The target is a peptidyl-prolyl cis-trans isomerase from a perching bird (Passeriformes), a type of enzyme that speeds rotation about the peptide bond preceding proline. The site spans a face of β-strands, the loops around it and a short helix. The binder is a 121-residue nanobody.

Target sequence: MAVLLETTAGDLVIDLYTEERPQACLNFLKLCKVKYYNYCLIHHVQQDFIIQTGDPTGTGHGGESIFRQLYGDQARYFEAEKVPRIRHKKKGTVSMVNNGSDQHGSQFLITTGENLDYLDGVHTVFGEVTEGLDVLNTINETFVDKDFIPYQDIRINHAVILDDPFDDPPALVKSCSSLILIKVCL

Starting nanobody: QVQLQESGGGLVQAGGSLRLSCAASRSIDSINTLNWYRQPPGMQRELVATIFLDGSIDYADSVKGRFTISRDRARNTVYLQMNSLKPEDTGVYYCNAYKSPGGIPIRKIYWGQGTQVTVSS

Modelled complex:
């Protein structure tokens, strides 16, 4: 089960743990399908720790789950899946970002360090980078300001689904429209 | 910033017990994980025990059933009760805290300076 992220720094292939993380993987795949991640910034890069993306506002404070589109505002976030425990052992671990309340929206991180044990159970591992580790290393080494914001924008141009085992929910709606695409993806 | 200070280490005979304390300079109520690590002589630091924000606990297999991690929110302190100690438990013990404010995973990792535990045969 895989997604291709076509970034301005190159391509990354992410394999998804669909059996272990059905909710996180469903959320991620359907957000890709509705083009929610198109043109999202990699808005934080912390060298040898993580890169962070998946916020259409580019601020680090935005984003929402696919379940908001399906079930309304009360479902903007979904509960973190904690079982089974999957550790942040290797570089290229892909995790949903914790919103501060053990819930997730759209933001995800990719680890650029190893054995990040203190992230386990906080940010939910749902996949791993299997191709493009050289691209991940290039992003890891980009110049950033004191707030970890890259001086040169790095964007997800497209998120291409290579295989999707989940049926589309009936209320699935594309999140990007012509009015929204002027400078910022929603 | 959170400052962490470990105490309670020392020399103990095999089969004995020690209780380590980790005092935090600020409230621990909102900290995402509180951990104990240890570094055996000549080896890399290894995770021993974790308390998560929701109160769930995880232990390394090597200490499961012998060690108990706990916290006292009123005292802003994390404890490691170590029973049935073995010479293999010898090392420097560190406490560690990770805080992820407001959905932004910033590298806010706070380490103590460590406390030595020596278990003699």
């Amino acid at each position: 089960m895989a997604v291709l992220l076509e970034t301005t720094a190159g391509d990354l292939v992410i394999d998804l743990y669909t059996e272990e993380r059905p909710q996180a993987c469903l959320n991620f795949l359907k957000l890709c399908k509705v083009k929610y991640y198109n043109y999202c910034l990699i808005h934080h890069v912390q060298q040898d720790f993580i890169i962070q993306t998946g916020d259409p506002t580019g601020t680090g404070h935005g984003g929402e789950s696919i379940f908001r589109q399906l079930y309304g505002d009360q479902a903007r976030y979904f509960e973190a899946e904690k079982v089974p425990r999957i550790r942040h052992k290797k570089k290229g671990t892909v995790s949903m970002v914790n919103n501060g309340s053990d819930q997730h929206g759209s933001q995800f991180l990719i680890t650029t360090g190893e054995n990040l044990d203190y992230l386990d159970g906080v940010h939910t591992v749902f996949g791993e980078v299997t191709e493009g580790l050289d691209v991940l290393n290039t992003i890891n080494e980009t110049f950033v300001d004191k707030d970890f914001i890259p001086y040169q924008d790095i964007r997800i141009n497209h998120a291409v689904i290579l295989d999707d085992p989940f049926d589309d929910p009936p209320a699935l709606v594309k999140s990007c429209s012509s009015l929204i695409l002027i400078k910022v993806c929603l | 910033q959170v400052q962490l200070q470990e105490s309670g280490g020392g020399l103990v005979q095999a089969g004995g017990s020690l209780r380590l304390s980790c005092a935090a300079s600020r409230s621990i109520d909102s900290i995402n994980t509180l951990n104990w690590y240890r570094q055996p002589p000549g080896m890399q630091r290894e995770l021993v025990a974790t308390i998560f924000l929701d109160g769930s606990i995880d232990y390394a297999d090597s200490v499961k059933g012998r060690f108990t991690i706990s916290r006292d929110r009123a005292r802003n302190t994390v404890y490691l009760q170590m029973n049935s100690l073995k010479p293999e438990d010898t090392g420097v013990y560190y406490c560690n805290a990770y805080k992820s404010p407001g959905g932004i995973p910033i590298r806010k990792i706070y380490w103590g300076q460590g406390t030595q535990v020596t278990v003699s045969s």

On the target, the strands contribute H44, Q46, F49, I50 and Q52, the helix runs through D117, Y118 and L119, and the loops supply residues such as H61, R85, V122 and H123. Numbering is sequential along each chain and follows no antibody scheme.

Every structure and binding change here comes from a computational model, not from measurement. Each mutant adds two swaps to the current lead, the best design up to that point.

## Mutant 1: S56L+G102S

Within the binder, S56L+G102S decreases predicted affinity for the target. In CDR2, S56 has no steady partner, while leucine rests against target K82. In CDR3, position 102 only grazes target N99 as either glycine or serine. The contacts do not explain the loss, though serine may restrict a backbone that glycine leaves flexible. The starting design remains the current lead.

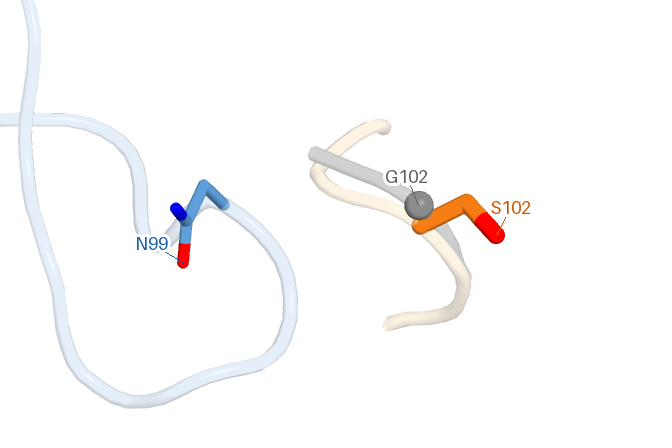
G102S near target N99, with the old side chain in gray, the new one in orange and the target in blue. Throughout, dashed lines are the polar contacts of just the one model drawn; the discussion ignores those that don't recur across predictions.

## Mutant 2: T33V+I109Y

The binder is altered by T33V+I109Y, and its predicted grip loosens sharply. Beforehand, T33 in CDR1 hydrogen-bonds to the backbone of target Y118, and I109 in CDR3 lies against that same residue. The mutant cannot be placed reliably on the target. Valine lacks threonine's hydroxyl and tyrosine needs more room than isoleucine, so either swap could be responsible. Neither is kept.

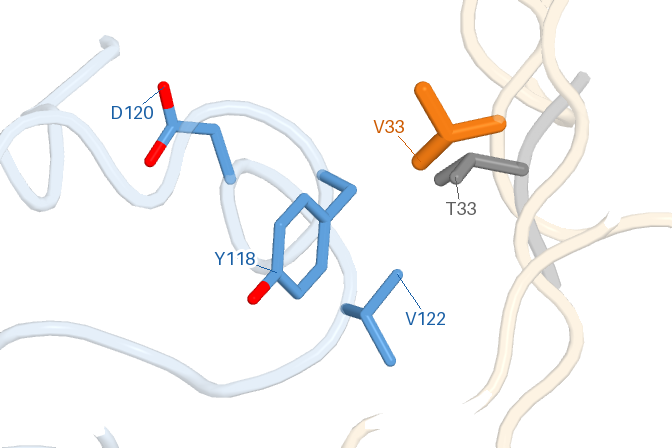
T33V with target Y118, D120 and V122.

## Mutant 3: D54Q+I109L

Carrying D54Q+I109L, the modelled complex appears about as stable as the current lead. Binder D54 forms a salt bridge with target K82 but also sits near the negative target D102. Glutamine removes both the attraction and the repulsion, which may cancel out. Leucine at 109 preserves the contact with target Y118. The lead is unchanged.

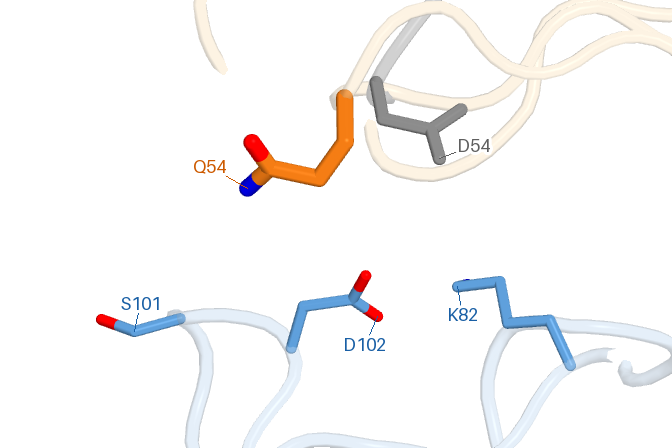
D54Q with target K82, S101 and D102.

## Mutant 4: S100V+I109P

The S100V+I109P change greatly increases the binder's predicted affinity. Where S100 in CDR3 only brushes target H123, valine packs against target N98 and H123. Proline at 109 still meets target Y118. The pose shifts, bringing framework Y37 onto target D117 and binder P105 onto target H44, while a backbone hydrogen bond to target Q46 passes from binder P105 to I106. Binder F52 leaves target D120, and D54 loses its bridge to target K82.

Valine may fill a gap while proline stiffens the loop, but their contributions cannot be separated. This mutant becomes the current lead.

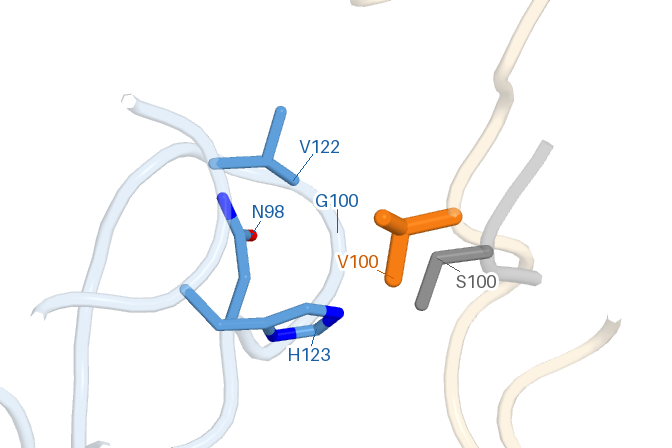
S100V with target N98, G100, V122 and H123.

## Mutant 5: D58E+K108S

With D58E+K108S, the binder's computed grip stays about as it was. Glutamate at 58 retains the salt bridge to target R85, so either acid seems to reach. Serine at 108 gives up lysine's packing against target F49 and only skims target Y118. The pose moves, with new contacts at target G100, S101 and D102 perhaps offsetting packing lost at target D117 and R85. The swaps are not carried forward.

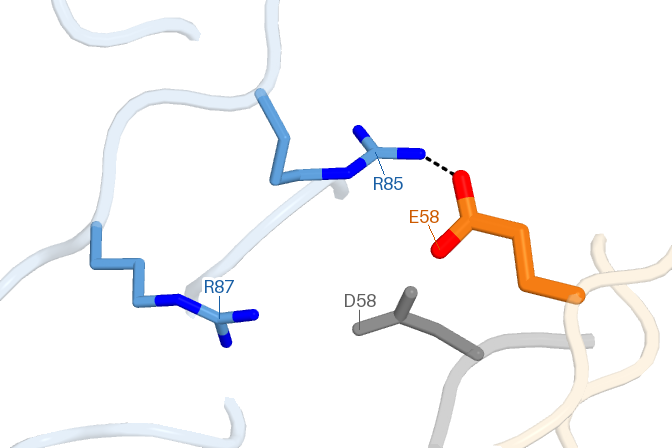
D58E with target R85 and R87.

## Mutant 6: Y98K+I106F

The complex carrying Y98K+I106F is predicted to be far less stable than the current lead. In the lead, binder Y98 nestles among target Y118, L119, V122 and H123, and hydrogen-bonds to the histidine. Binder I106 sits against target F49, I50, Q52, V97 and H123, with its backbone bonded to target Q46 and Q52.

No trustworthy pose emerges for the mutant. Lysine probably puts a charge into largely nonpolar surroundings, and phenylalanine may be too broad for isoleucine's space. Both swaps are dropped.

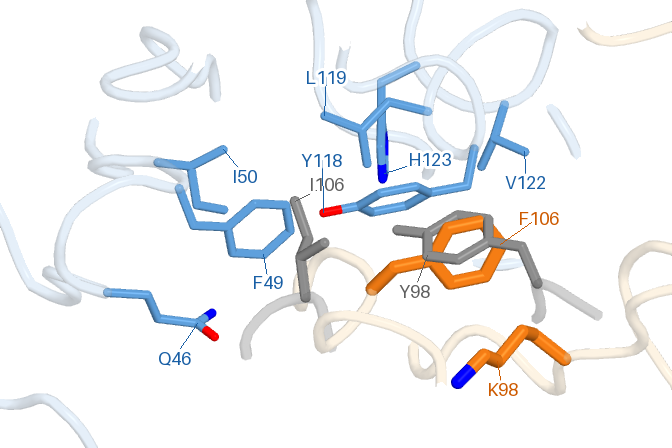
Y98K and I106F with target Q46, F49, I50, Y118, L119, V122 and H123.

## Mutant 7: I104P+P109Q

Introducing I104P+P109Q greatly decreases predicted affinity. Binder I104 hardly reaches target H61, whereas proline there contacts target H44, G60 and H61. Glutamine at 109 still lies on target Y118. The contacts alone do not account for the loss, but adding one proline and removing another may change the shapes CDR3 can comfortably adopt. The lead stands.

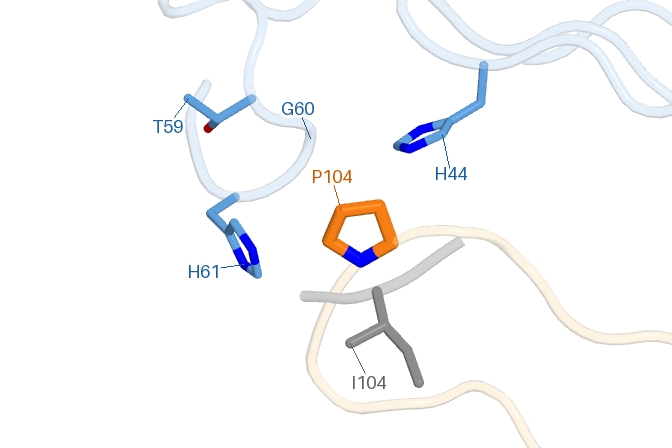
I104P with target H44, T59, G60 and H61.

## Mutant 8: I104D+P105V

The binder is altered by I104D+P105V, and its predicted grip tightens. Aspartate at 104 settles against target H61, which isoleucine only grazes, and valine at 105 maintains proline's contact with target H44. A short polar side chain may suit the neighboring histidine, and removing proline may let the backbone relax. The pair is carried forward in the new lead.

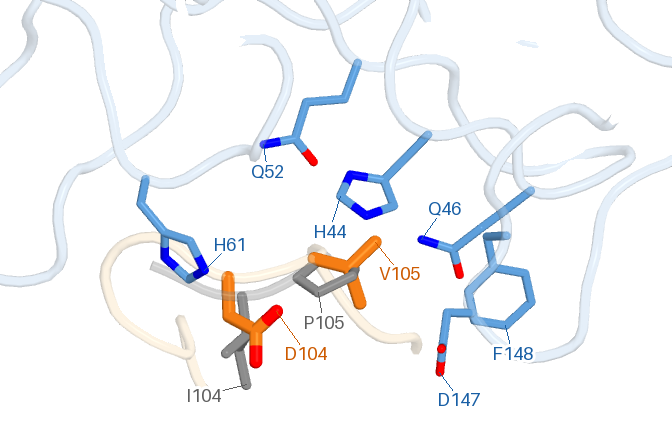
I104D and P105V with target H44, Q46, Q52, H61, D147 and F148.

## Mutant 9: Y98W+V105M

Carrying Y98W+V105M, the modelled complex appears much less stable than the current lead. Tryptophan at 98 keeps target Y118 but loses L119, V122 and H123, including the hydrogen bond. Methionine at 105 extends beyond target H44 to D147 and F148. Binder G102 gains a backbone bond with target N99, while D104 comes off target H61. The larger ring plausibly fits tyrosine's niche too poorly for the new contacts to compensate. Neither swap is retained.

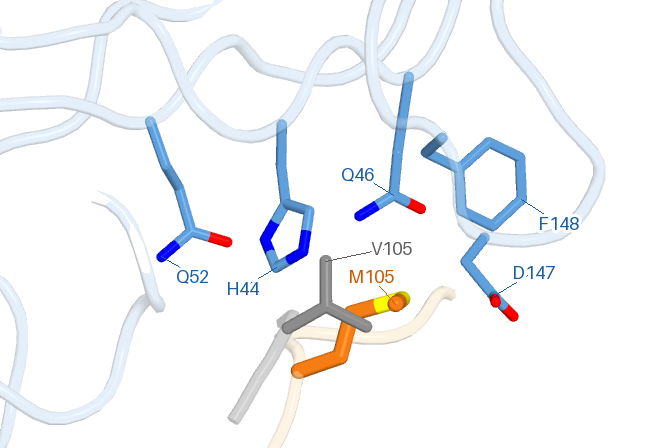
V105M with target H44, Q46, Q52, D147 and F148.

## Mutant 10: N32M+R107G

Within the binder, N32M+R107G lowers computed affinity. Methionine at 32 keeps target V122 and adds target G100. Binder R107 has only glancing contact with target F49 and F148, and glycine retains just the first. Binder D104 also loses its packing against target H61, which suggests that glycine may loosen CDR3. The lead does not change.

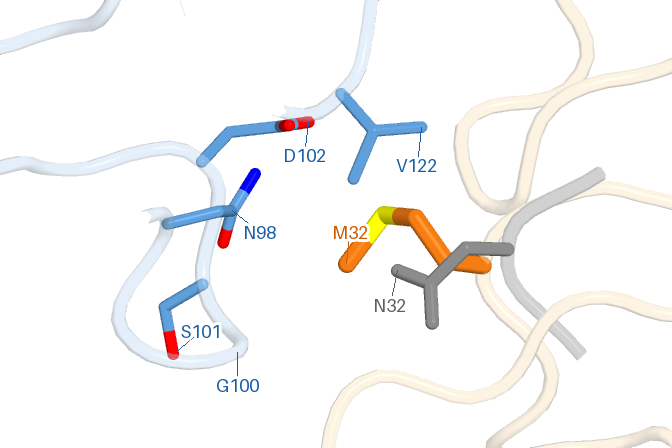
N32M with target N98, G100, S101, D102 and V122.

## Mutant 11: Y98F+R107N

After Y98F+R107N, the binder's grip is predicted to loosen. Phenylalanine at 98 preserves the ring's packing but has no hydroxyl to bond with target H123. Asparagine at 107 merely brushes target F49. Elsewhere, binder N32 leaves target V122, and G103 loses its backbone bond to target H61. The missing hydroxyl is a reasonable suspect, although R107N could share the cost. Both swaps are set aside.

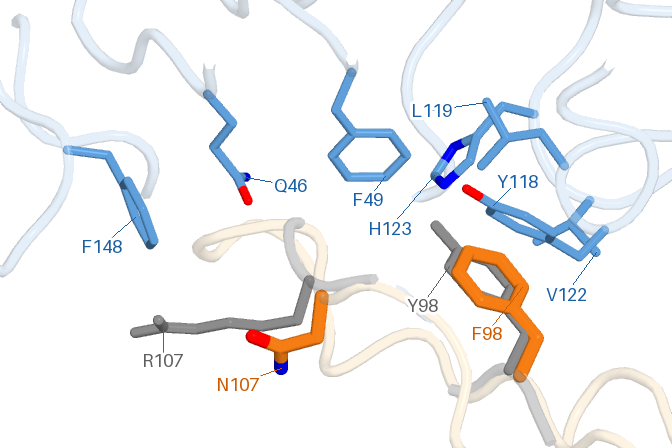
Y98F and R107N with target F49, Y118, L119, V122, H123 and F148.

## Mutant 12: T33P+P109L

With T33P+P109L, the predicted complex looks far less stable than the current lead. Proline at 33 presses on target V122, and leucine at 109 stays on target Y118. New contacts form with target Q52, R85 and D120, but binder N32, Y98 and V100 lose packing against target V122, H123 and N98, respectively. Constraining CDR1 while freeing CDR3 may unsettle this central patch. The lead is retained.

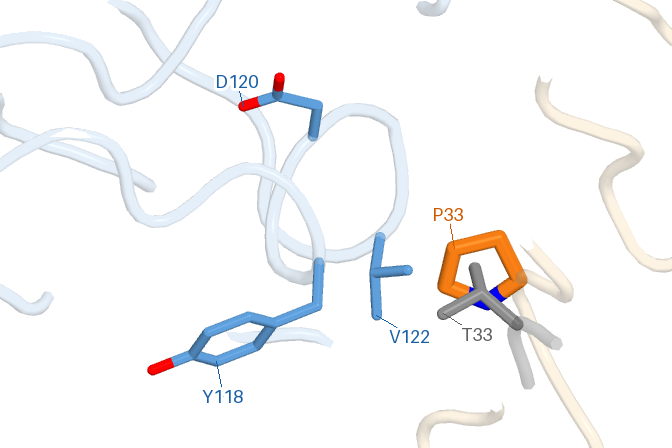
T33P with target Y118, D120 and V122.

## Mutant 13: G102H+K108M

The G102H+K108M change leaves predicted affinity essentially unaltered. Histidine at 102 finds no steady partner, where glycine skims target N99 and G100. Methionine at 108 lies on target F49 as lysine does, suggesting that this contact depends on a long side chain more than on charge. Binder T33 regains its bond to the backbone of target Y118, with no clear net benefit. The swaps are not adopted.

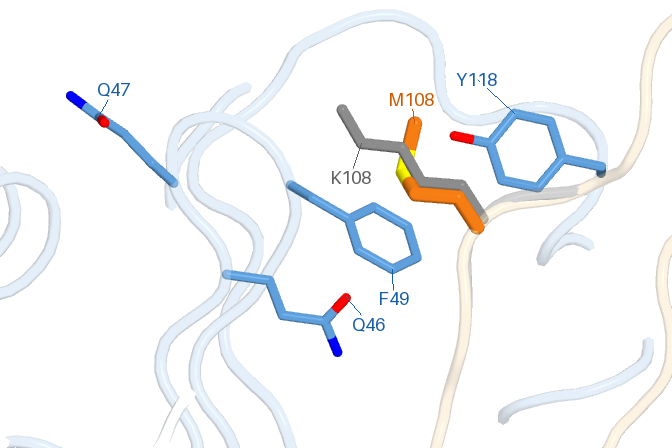
K108M with target Q46, Q47, F49 and Y118.

## Mutant 14: V100T+R107W

The binder is altered by V100T+R107W, and its modelled grip weakens greatly. Threonine at 100 meets target N98 and H123 just as valine does, and tryptophan at 107 scarcely reaches target F49. Target H61 gains a hydrogen bond with binder D104 and loses one with the backbone of G103. These modest differences do not explain so large a drop, although burying a hydroxyl or accommodating a bulky ring could be costly. The lead holds.

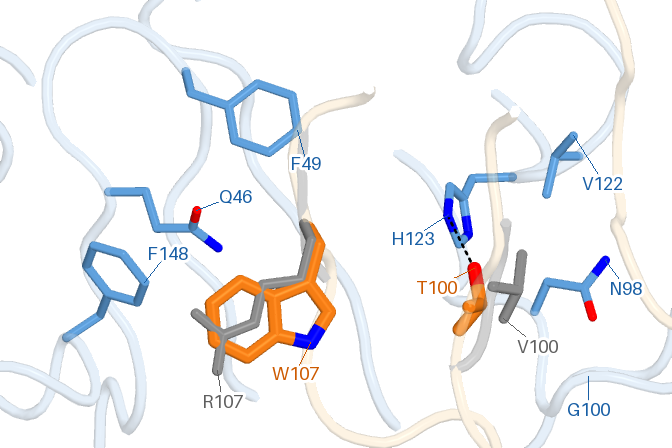
V100T and R107W with target F49, N98, G100, V122, H123 and F148.

## Mutant 15: T33S+F52L

Carrying T33S+F52L, the computed complex appears more stable than the current lead. In that lead, T33 only brushes target Y118 and V122, whereas serine hydrogen-bonds to the Y118 backbone. Leucine at 52 keeps phenylalanine's contact with target G121, and binder N32 gains a bond to the backbone of target G100. The two smaller side chains may let CDR1 and CDR2 seat more closely. Together they enter the new lead.

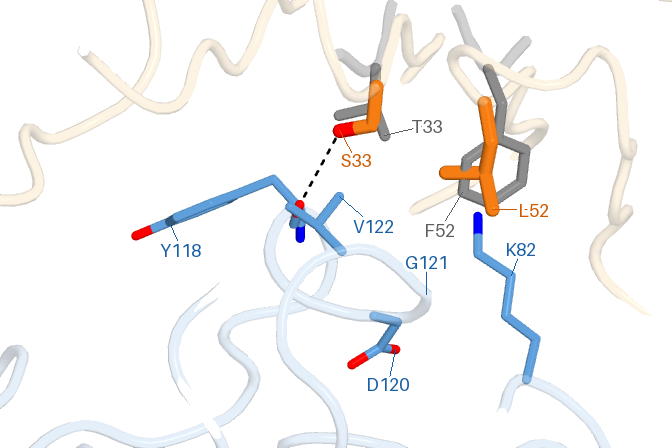
T33S and F52L with target K82, Y118, D120, G121 and V122.

## Mutant 16: S33Y+R107F

Introducing S33Y+R107F sharply decreases predicted affinity. Tyrosine at 33 trades the bond to target Y118 for one to target D102 and leans on target V122. Phenylalanine at 107 only grazes target F49. The pose shifts, and although framework R45 gains a salt bridge with target D117, framework Y37 loses its hold on target D117 and Y118. A large ring at 33 may displace the binder from its seat on the helix. The pair is discarded.

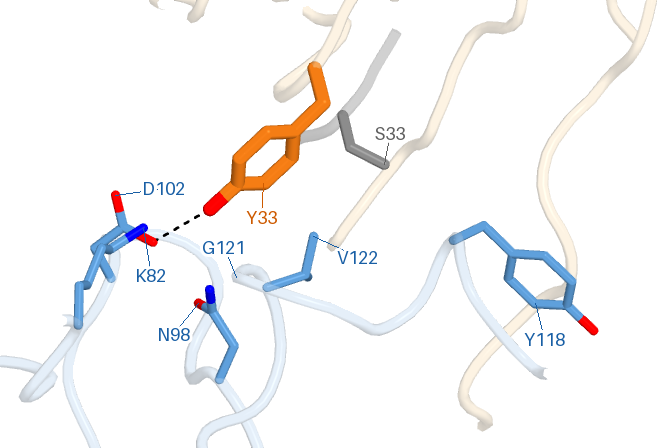
S33Y with target K82, N98, D102, Y118, G121 and V122.

## Mutant 17: N32A+I106R

With N32A+I106R, the binder's expected grip loosens. Alanine at 32 still touches target V122 but loses the bond to target G100. Arginine at 106 leaves isoleucine's pocket for target H44, Q46 and F148, hydrogen-bonding to H44 and the backbone of target D147. Binder V105 moves onto target Q52 and H123, while V100 loses target N98 and G100. The new polar bonds seem not to repay the lost interactions, and the lead stays.

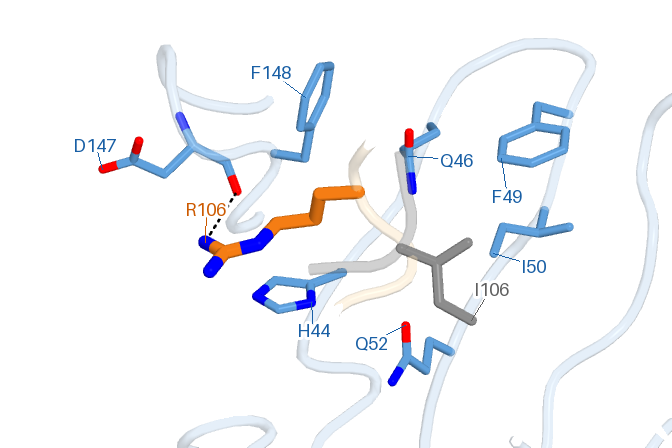
I106R with target H44, Q46, F49, I50, Q52, D147 and F148.

## Mutant 18: L53I+D54E

The complex carrying L53I+D54E is predicted to be about as stable as the current lead. Position 53 has only marginal contact with the target either way. Like D54 in this lead, glutamate bridges to target K82 while lying near the like-charged target D102. Binder N32 loses its bond to target G100 without an evident net penalty. These conservative swaps are not kept.

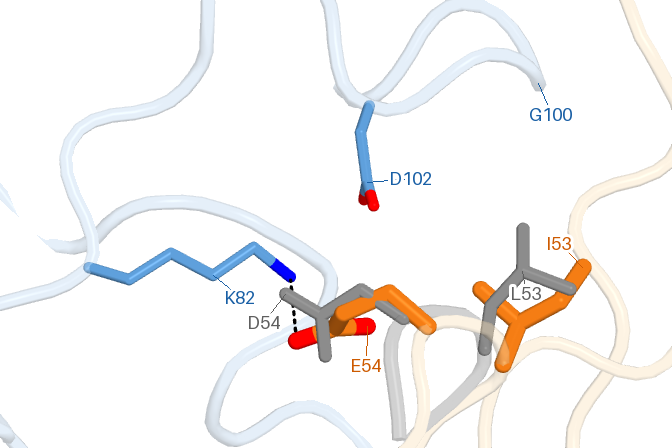
L53I and D54E with target K82, G100 and D102.

## The final design and what the target favors

The best design overall is mutant 15, which carries T33S+F52L+S100V+I104D+P105V+I109P. Its interface is modelled with confidence, and it is predicted to bind far better than the starting nanobody.

Final sequence: QVQLQESGGGLVQAGGSLRLSCAASRSIDSINSLNWYRQPPGMQRELVATILLDGSIDYADSVKGRFTISRDRARNTVYLQMNSLKPEDTGVYYCNAYKVPGGDVIRKPYWGQGTQVTVSS

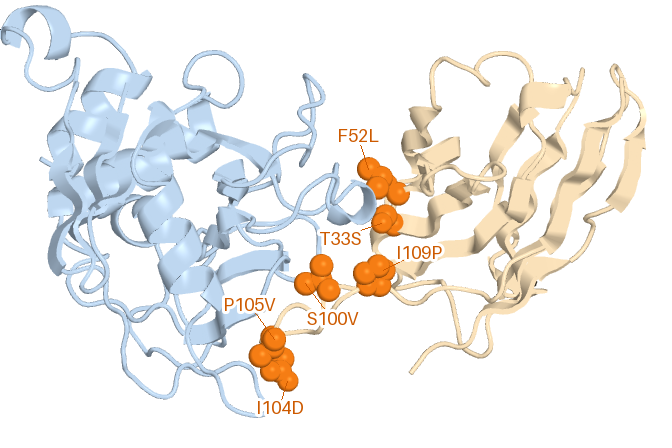
The whole final complex, with the target in pale blue, the binder in pale orange and side chains that differ from the start as orange spheres.

The predictions favor an interface built around CDR3, though paired swaps make each single-position preference an inference. Binder position 98 does best with tyrosine, whose ring meets target Y118, L119 and V122 while its hydroxyl can bond to H123. Position 106 favors isoleucine in the pocket formed by target F49, I50, Q52, V97 and H123. Around these, the favored residues are valine at 100 together with proline at 109, and aspartate at 104 together with valine at 105. Lysine or methionine at 108 can cover target F49.

Outside CDR3, the predictions favor asparagine at 32 and a small hydroxyl-bearing residue at 33, both bonding to target backbone, with leucine at 52 against target G121. Framework Y37 and L47 rest on target D117. An acid at 58 complements target R85 and R87, while position 54 appears more tolerant.

Predicted binding suffers in mutants that replace binder Y98, put an aromatic or charged residue at 106, or place valine, proline or tyrosine at 33. It also falls in every mutant that replaces V100, P109 or R107, even though that arginine hardly contacts the target. Extra contacts at the edges are a poor guide, and the favored designs are those that keep the central packing and backbone hydrogen bonds intact.